Interviewer: A tryptophan on one of the target's strands meets the starting binder's first helix. The target is a putative gamma-glutamylcyclotransferase from Letharia, possibly just one domain of it, and the binder is a 65-residue minibinder.

The target sequence is: MAPNLLSGEEVYGQPIHRQYSTDTFPRPYFFYGSLMDPQRLSEILRSDIKHLPSLRSAHTIGYRCKLWGPYPALVYAPDAVTHGMVLEMQDEKQVERLQHYETSNYRVQACTLRFEDGSEARGETFMWDGEEGELREGSFDLKAWQSLEYGGHAVHGDITGAWQAEVPT

The starting binder is: SNLSPDERDDKRQNAIISLTRQAQKTAQRIRFSLSSGDTSEENRQKIISNIEKLKAIFALLEILQ

Backbone model:
């Protein structure tokens, strides 16, 4: 059962005058799993890689990453940070496409983002919305995921090809 | 339908993505239930239910081609 950070959690306990705008674009989205892969992100957003903004390294505050099988899952953890990548969504269609990819096991949650240059922004991310008893400790390794997903073939460079097997039926 | 061809294709692609991901996660739930050591009727029914869900997902994917 994940805490609700929008209900006045200390990380988000700002004065009531602060406005949350959930209807404006661009809207920063934080990715910590397979959507950090530019090829997968391009496929899901149905946008050419060349036309996507650059992914920016960042971390979010107040969440830690656990695993649901091979899938990373953020849960509330007020003293934790999780590192990942940020892309600015340009419209509601892009957000909808991400939601279809994440399915109902995750929900959109507001988060604080800190970038490598020290700047800060408000964004959104996909937080675990399933049973917490199914989560285990562990971390998501993007290169390992890319190797398994693409059969060890280089897709965006750097993959050594250690695995050669194709995924069956 | 009141949808344009582009909107209809977008909805179709979203459905394929969602169903594919649901199938992957449903398979993970079956794996978890089978490996749990739980022999209760409740766990057995969860496995059966998830297998039926997989069958439904594959039928829908076949229609969407």
């Amino acid at each position: 059962m994940a805490p609700n950070l929008l209900s006045g959690e200390e990380v988000y306990g700002q004065p009531i005058h602060r406005q949350y705008s959930t209807d404006t674009f661009p809207r920063p989205y934080f990715f910590y799993g397979s959507l950090m892969d530019p090829q997968r992100l391009s496929e899901i957003l149905r946008s050419d890689i060349k036309h996507l903004p650059s992914l920016r390294s960042a971390h979010t505050i107040g969440y830690r990453c656990k695993l649901w099988g091979p899938y990373p899952a953020l849960v509330y953890a007020p003293d934790a940070v999780t590192h990942g990548m940020v892309l600015e969504m340009q419209d509601e269609k892009q957000v909808e496409r991400l939601q279809h990819y994440e399915t109902s096991n995750y929900r959109v949650q507001a988060c604080t983002l800190r970038f490598e240059d020290g700047s800060e922004a408000r964004g959104e991310t996909f937080m675990w919305d399933g049973e917490e008893g199914e989560l285990r400790e562990g971390s998501f390794d993007l290169k390992a995921w890319q190797s398994l997903e693409y059969g060890g073939h280089a897709v965006h460079g750097d993959i050594t090809g250690a695995w050669q097997a194709e995924v069956p039926t | 339908s009141n949808l344009s061809p582009d909107e209809r294709d977008d909805k179709r692609q979203n459905a394929i993505i969602s169903l594919t991901r649901q199938a992957q996660k449903t398979a993970q739930r079956i794996r978890f239930s089978l490996s749990s050591g739980d022999t209760s009727e409740e766990n057995r029914q969860k496995i059966i239910s998830n297998i039926e869900k997989l069958k439904a997902i594959f039928a829908l994917l076949e229609i969407l081609q």

What kind of evidence do we have?

Designer: All structures, and all verdicts on whether a change helps binding, hurts it or leaves it alone, are computed rather than measured. Each candidate changes the binder and is compared with the best design so far.

Interviewer: That tryptophan is W68. What does R29E do beside it?

Designer: Predicted affinity decreases sharply. The binder's R29 lies against the target's W68, hydrogen-bonds to N105 and forms a salt bridge with E134. Glutamate would bring like charges together, which may be why no reliable pose emerges. R29 stays.

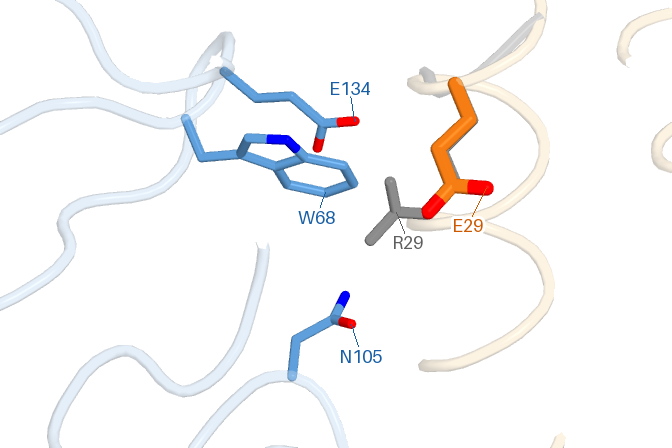
R29E overlaid on the earlier pose near the target's W68, N105 and E134, with the old side chain gray, the new one orange and target residues blue. In every panel, a dashed line is a polar contact in that particular model; some don't hold up in repeat predictions, and the text doesn't count them.

Interviewer: And D10Y, near the start of that helix?

Designer: It ranks far worse, also without a dependable pose. The binder's D10 forms salt bridges with the target's R46 and R97, and a bulky, neutral tyrosine cannot supply that charge pairing. We keep the aspartate.

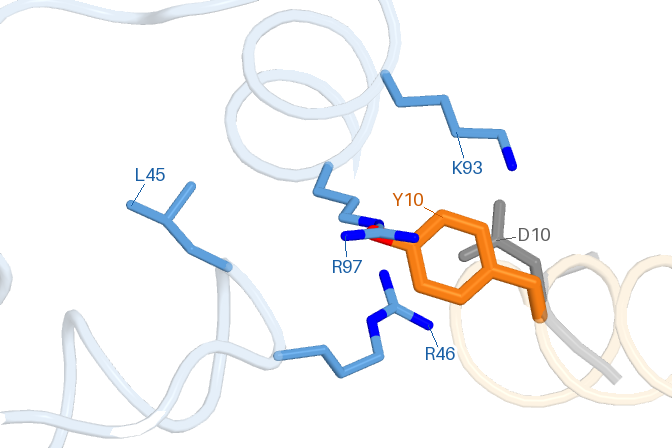
D10Y overlaid on the earlier pose, with the target's R46, K93 and R97.

Interviewer: How does I17H fare?

Designer: It comes out behind in the prediction. The binder's I17 nestles against the target's I44 and Y101, while the histidine version cannot be placed with confidence. A polar ring probably suits this hydrophobic patch poorly, so isoleucine remains.

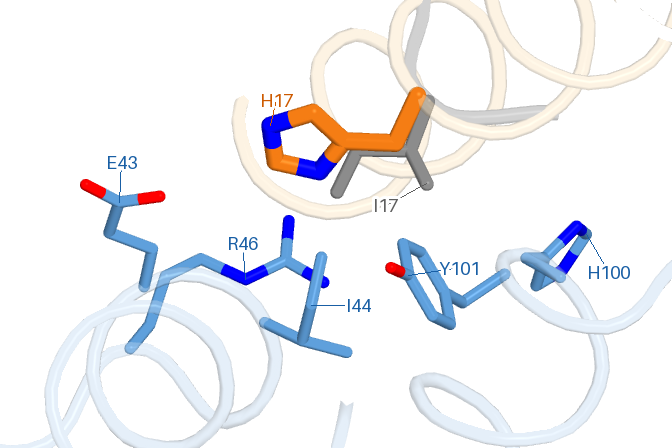
I17H overlaid on the earlier pose, near the target's I44, H100 and Y101.

Interviewer: What about Q24E, farther along the first helix?

Designer: Predicted affinity increases. The glutamine only grazes the target's Y71, whereas glutamate hydrogen-bonds to it and rests against W163. A carboxylate is a good acceptor for a tyrosine hydroxyl, which may account for the gain. This becomes the best design so far.

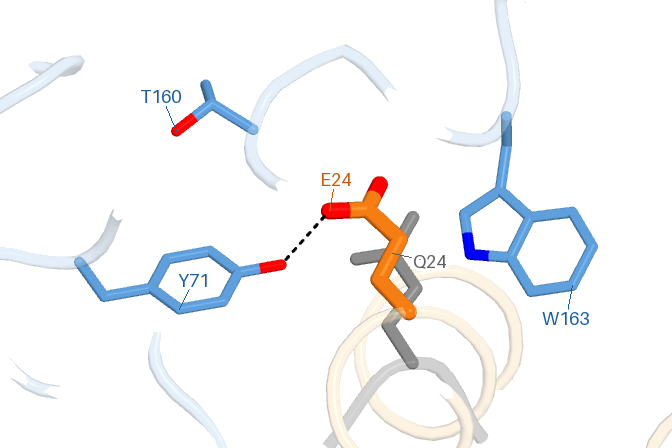
Q24E with the target's Y71, T160 and W163.

Interviewer: What happens with R29Q?

Designer: It is predicted to impair binding severely. The arginine's contacts with the target's W68 and E134 give way to an uncertain pose. Since a neutral residue also fares badly, repulsion alone is unlikely to explain R29E. Arginine's charge and reach seem to matter, and it stays.

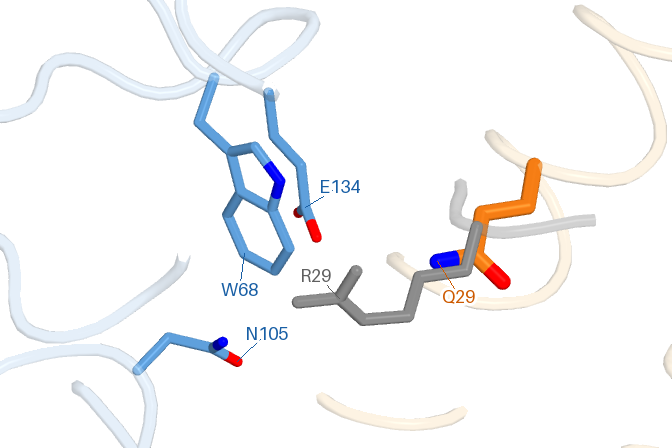
R29Q beside the target's W68, N105 and E134.

Interviewer: And removing a side chain with Q22G?

Designer: Predicted affinity is about unchanged. Glutamine and glycine both merely brush the target's T103, so there seems little to lose. Nearby, the binder's I17 gains contact with the target's H100, and its S18 trades packing there for a hydrogen bond. The change is not carried forward.

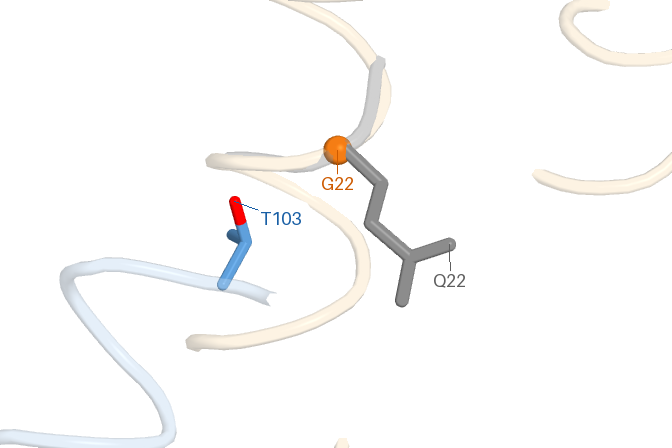
Q22G next to the target's T103.

Interviewer: What does S18Y do to that serine's position?

Designer: The candidate ranks worse. Serine sits against the target's H100. Tyrosine touches both H100 and T103, but the binder shifts, perhaps to accommodate the ring. We stay with serine.

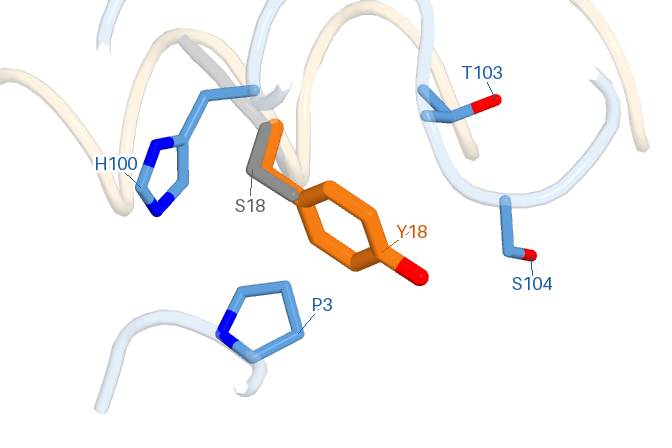
S18Y with the target's H100, T103 and S104.

Interviewer: How about N14H, one turn earlier?

Designer: It comes out far behind in the prediction, with no trustworthy pose. The binder's N14 hydrogen-bonds to the target's R46 and leans on H100. Histidine can form hydrogen bonds too, but its larger ring may not match the amide's geometry. Asparagine is retained.

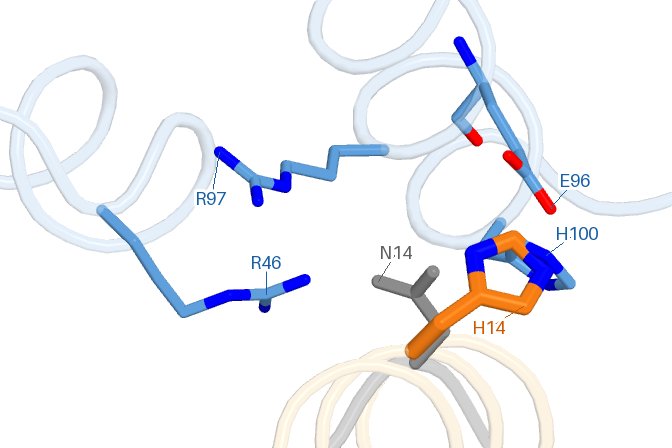
N14H overlaid on the earlier pose, among the target's R46, R97 and H100.

Interviewer: The binder's R21 lies near the target's R40, a like charge. What does R21Y give?

Designer: A large decrease in predicted affinity. Arginine lies along the target's Y101 and hydrogen-bonds to its backbone, and tyrosine keeps only the packing. The binder's K25 picks up that backbone bond but loses its bond to the target's T103, and the binder's I17 comes off the target's I44 and Y101. Those losses apparently outweigh any relief from repulsion, so R21 stays.

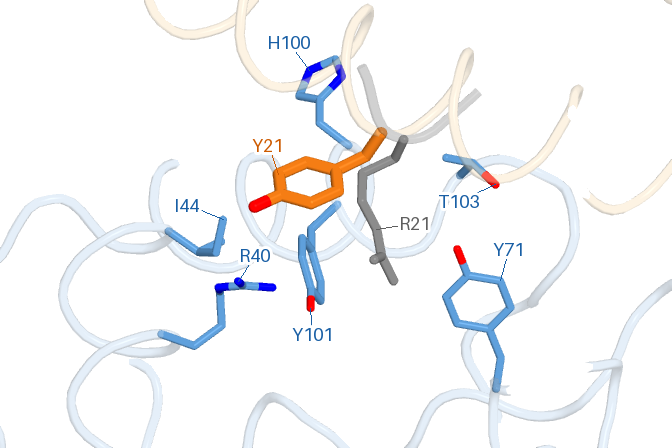
R21Y with the target's R40, I44 and Y101.

Interviewer: What about F58E, on the second helix?

Designer: It is predicted to improve binding. Neither side chain has a lasting contact with the target. The pose moves, and the binder's Q13 loses its hydrogen bond to the target's R46, so the contacts do not explain the gain. F58E joins Q24E in the best design so far.

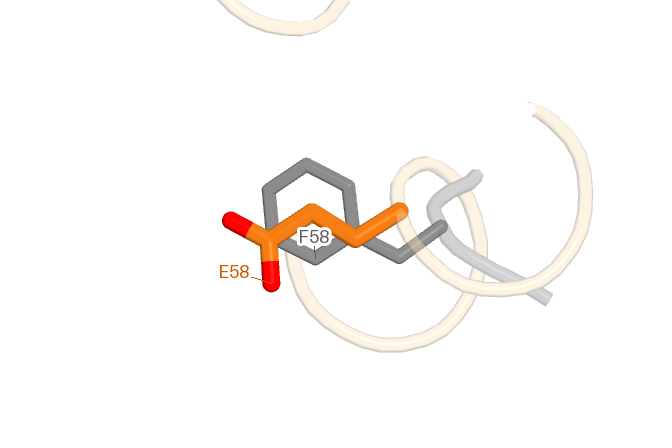
F58E, with no target residue close enough to be drawn.

Interviewer: And S18T?

Designer: It ranks worse. Where serine rests against the target's H100, threonine hardly reaches it, and the binder is displaced. Even an added methyl group may disturb the fit, so serine remains.

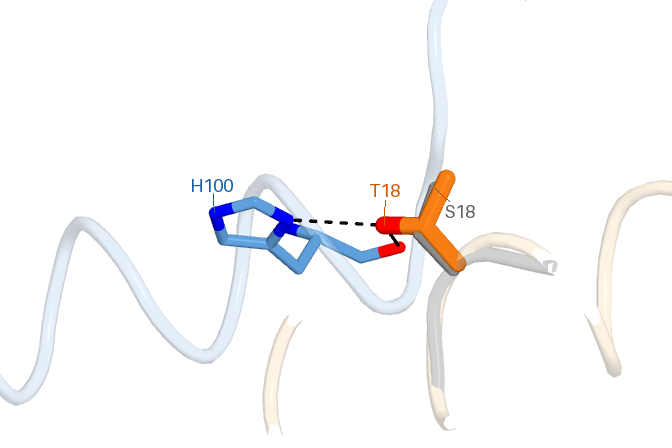
S18T near the target's H100, with the old binder overlaid on the new pose.

Interviewer: How does A27Q turn out, back in the first helix?

Designer: It comes out ahead in the prediction. Alanine makes no consistent contact, but glutamine reaches the target's I159 and W163 and hydrogen-bonds to the tryptophan. The pose adjusts, and the binder's I30, R31 and L34 also settle against W163. The gain plausibly comes from this whole patch, and A27Q is carried forward.

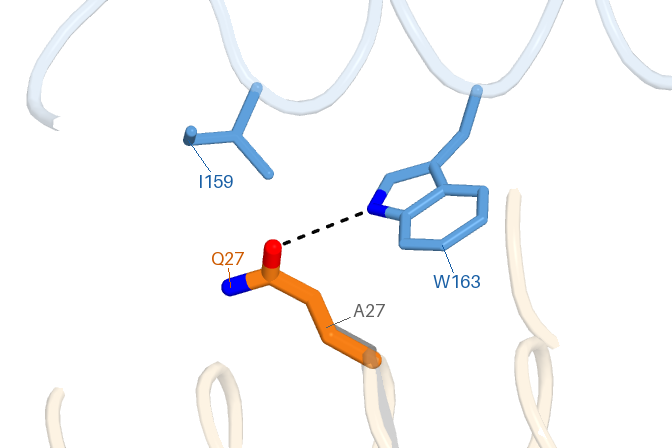
A27Q with the target's I159 and W163, the old binder overlaid on the new pose.

Interviewer: What is the effect of I51A, on the second helix?

Designer: Predicted affinity decreases steeply. The binder's I51 now sits against the target's W163 and Q164, and alanine falls short of both. The pose shifts, the binder's Q27 lets go of W163, and its I17 loses the target's H100. Isoleucine's bulk seems to support the wider arrangement, so we keep it.

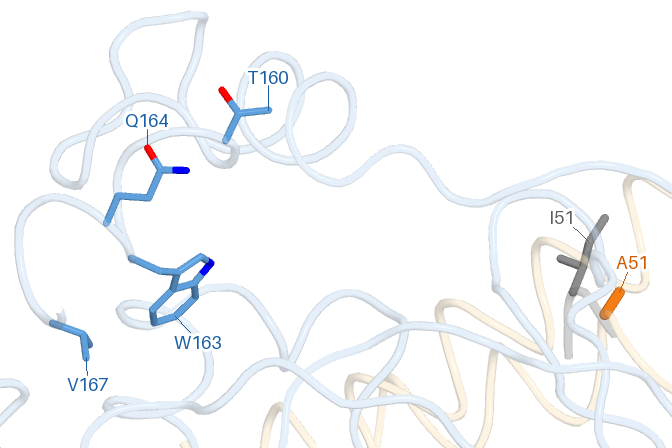
I51A with the target's W163, Q164 and V167.

Interviewer: And S18T again, now with A27Q present?

Designer: It ranks far worse. Threonine touches the target's H100, as serine does, but the binder's Q27 loses its hydrogen bond to the target's W163, and its I30 and R31 leave that ring. A small misfit here may carry along the helix. Serine stays.

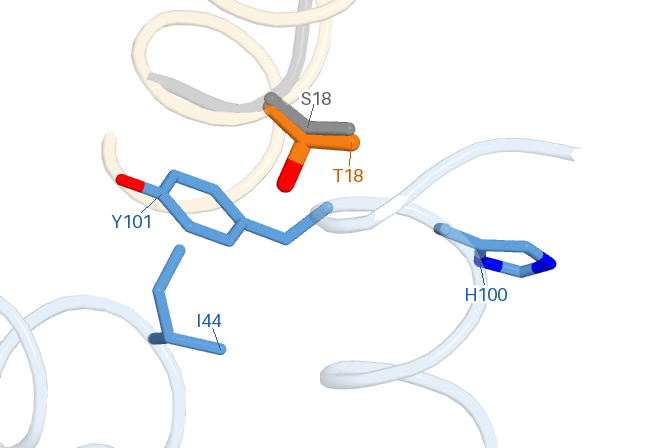
S18T near the target's H100 and Y101, with the old binder overlaid on the new pose.

Interviewer: What does K25F do in the middle of the interface?

Designer: Predicted affinity increases. Lysine lies against the target's W68 and Y71 and hydrogen-bonds to T103 and the backbone of E102. Phenylalanine gives up those bonds but contacts W68, Y71, T103, N105 and Y106, suggesting that a ring fills this aromatic pocket better. The binder's E24 and R29 also regain hydrogen bonds to the target's Y71 and N105, respectively. This is now the best design so far.

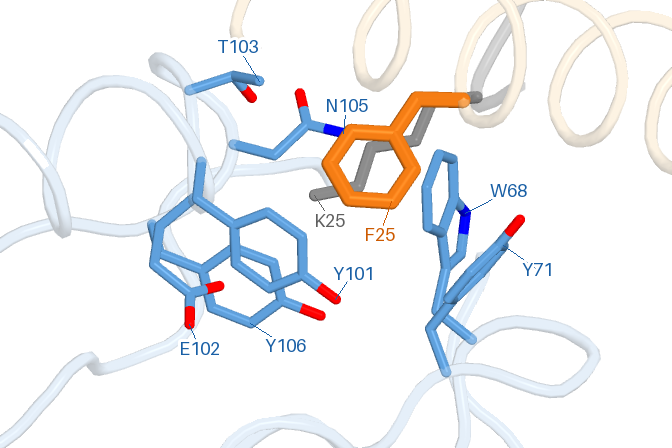
K25F among the target's W68, Y71, T103, N105 and Y106.

Interviewer: How about I17E?

Designer: It is predicted to impair binding greatly. Glutamate keeps isoleucine's contact with the target's I44 but loses Y101. Despite new hydrogen bonds nearby, the binder's Q27 and I30 part from the target's W163. Together with I17H, this suggests the position needs a nonpolar side chain, and isoleucine is kept.

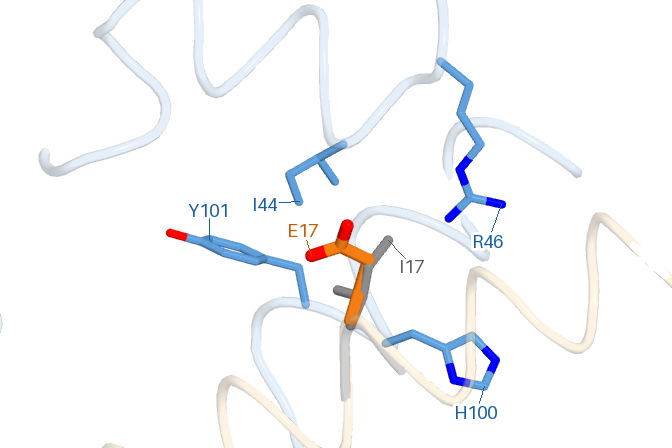
I17E with the target's I44, R46 and Y101.

Interviewer: And R21I?

Designer: It comes out behind in the prediction. Isoleucine touches the target's Y101 and T103 but cannot make arginine's bond to the Y101 backbone. The binder's F25 also loses the target's T103, and its R29 loses the bond to N105. Tyrosine lacks that backbone bond too, so packing alone seems insufficient. Arginine remains.

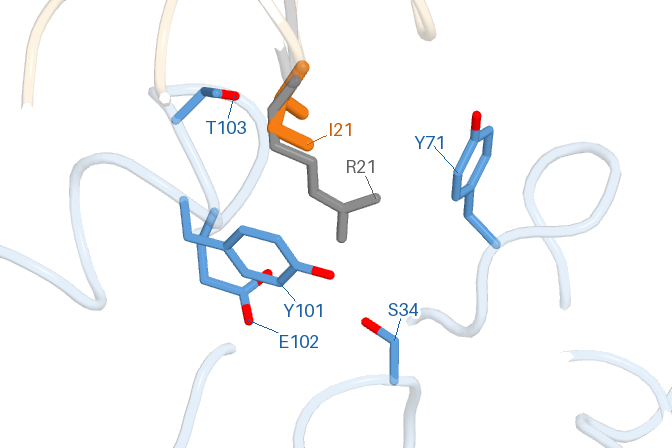
R21I beside the target's Y101, E102 and T103.

Interviewer: What happens with S18I?

Designer: It ranks much worse. Isoleucine adds the target's Y101 to serine's contact with H100, and the binder's R21 gains a salt bridge with the target's E102. However, the binder's N14 loses both R46 and H100 on the target. Every larger residue tried at position 18 falls behind, which suggests limited room. We keep serine.

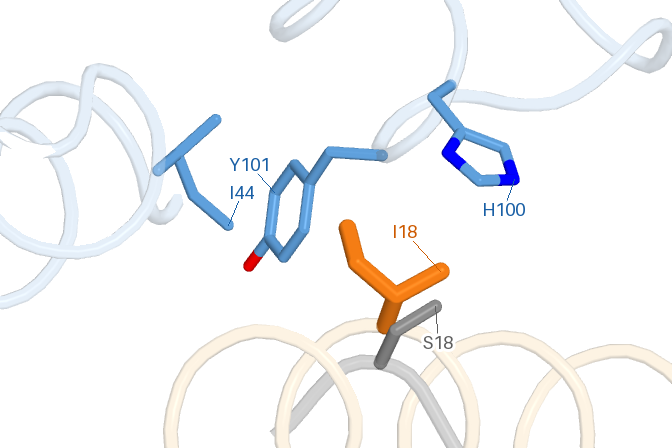
S18I near the target's I44, H100 and Y101, with the old binder overlaid on the new pose.

Interviewer: What about F25R?

Designer: Predicted affinity decreases markedly. Arginine still touches the target's W68, Y71 and Y106, and adds a salt bridge with E102 and hydrogen bonds to its backbone and to T103. But packing against T103 and N105 goes, as do the binder's hydrogen bonds from E24 and R29 to the target's Y71 and N105. As with lysine, polar bonds seem a poor substitute for the ring, so phenylalanine stays.

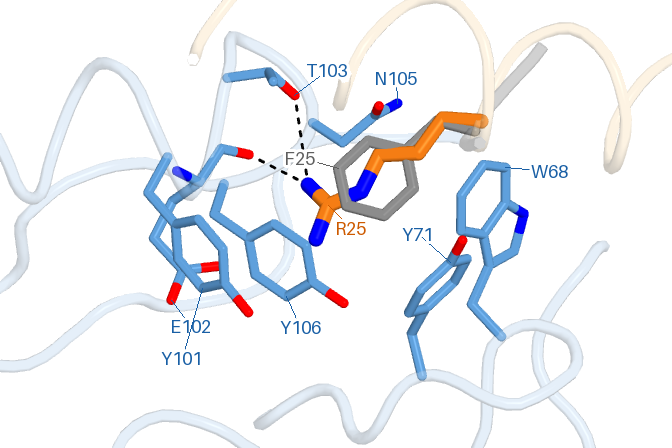
F25R among the target's W68, Y71, E102, T103 and Y106.

Interviewer: Which design is the best overall?

Designer: The one with Q24E+K25F+A27Q+F58E. It ranks far better than the start, and its interface is predicted with confidence.

Its sequence is: SNLSPDERDDKRQNAIISLTRQAEFTQQRIRFSLSSGDTSEENRQKIISNIEKLKAIEALLEILQ

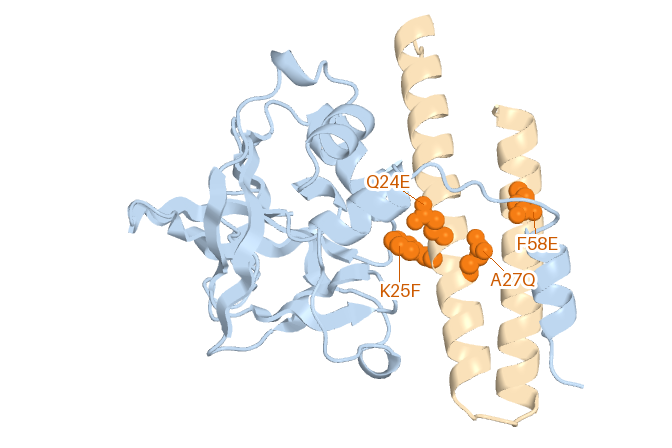
The final complex, with the target pale blue, the binder pale orange and side chains that differ from the start as orange spheres.

Interviewer: What does this target want from a binder?

Designer: The predictions favor a long helix with matched charges at both ends of its contact strip: the binder's D10 against the target's R46 and R97, and its R29 against E134 and W68. Between them, they favor the amide of N14 by the target's R46, nonpolar I17 on I44 and Y101, a small serine at 18 beside H100, and R21 bonding to the Y101 backbone.

They also favor phenylalanine at binder position 25, among the target's W68, Y71 and Y106, and glutamate at 24, next to Y71. The target's W163 is best served by the binder's Q27 and its neighbors, backed by bulky I51 from the second helix. Glutamate at 58 is preferred for reasons the contacts leave open.

The changes to avoid, by these predictions, are removing the charges at 10, 21 or 29, swapping the amide at 14 for a ring, making 17 polar, enlarging 18, putting a positive charge at 25 and shrinking 51. A new local contact tends not to help when the binder loses its hold elsewhere.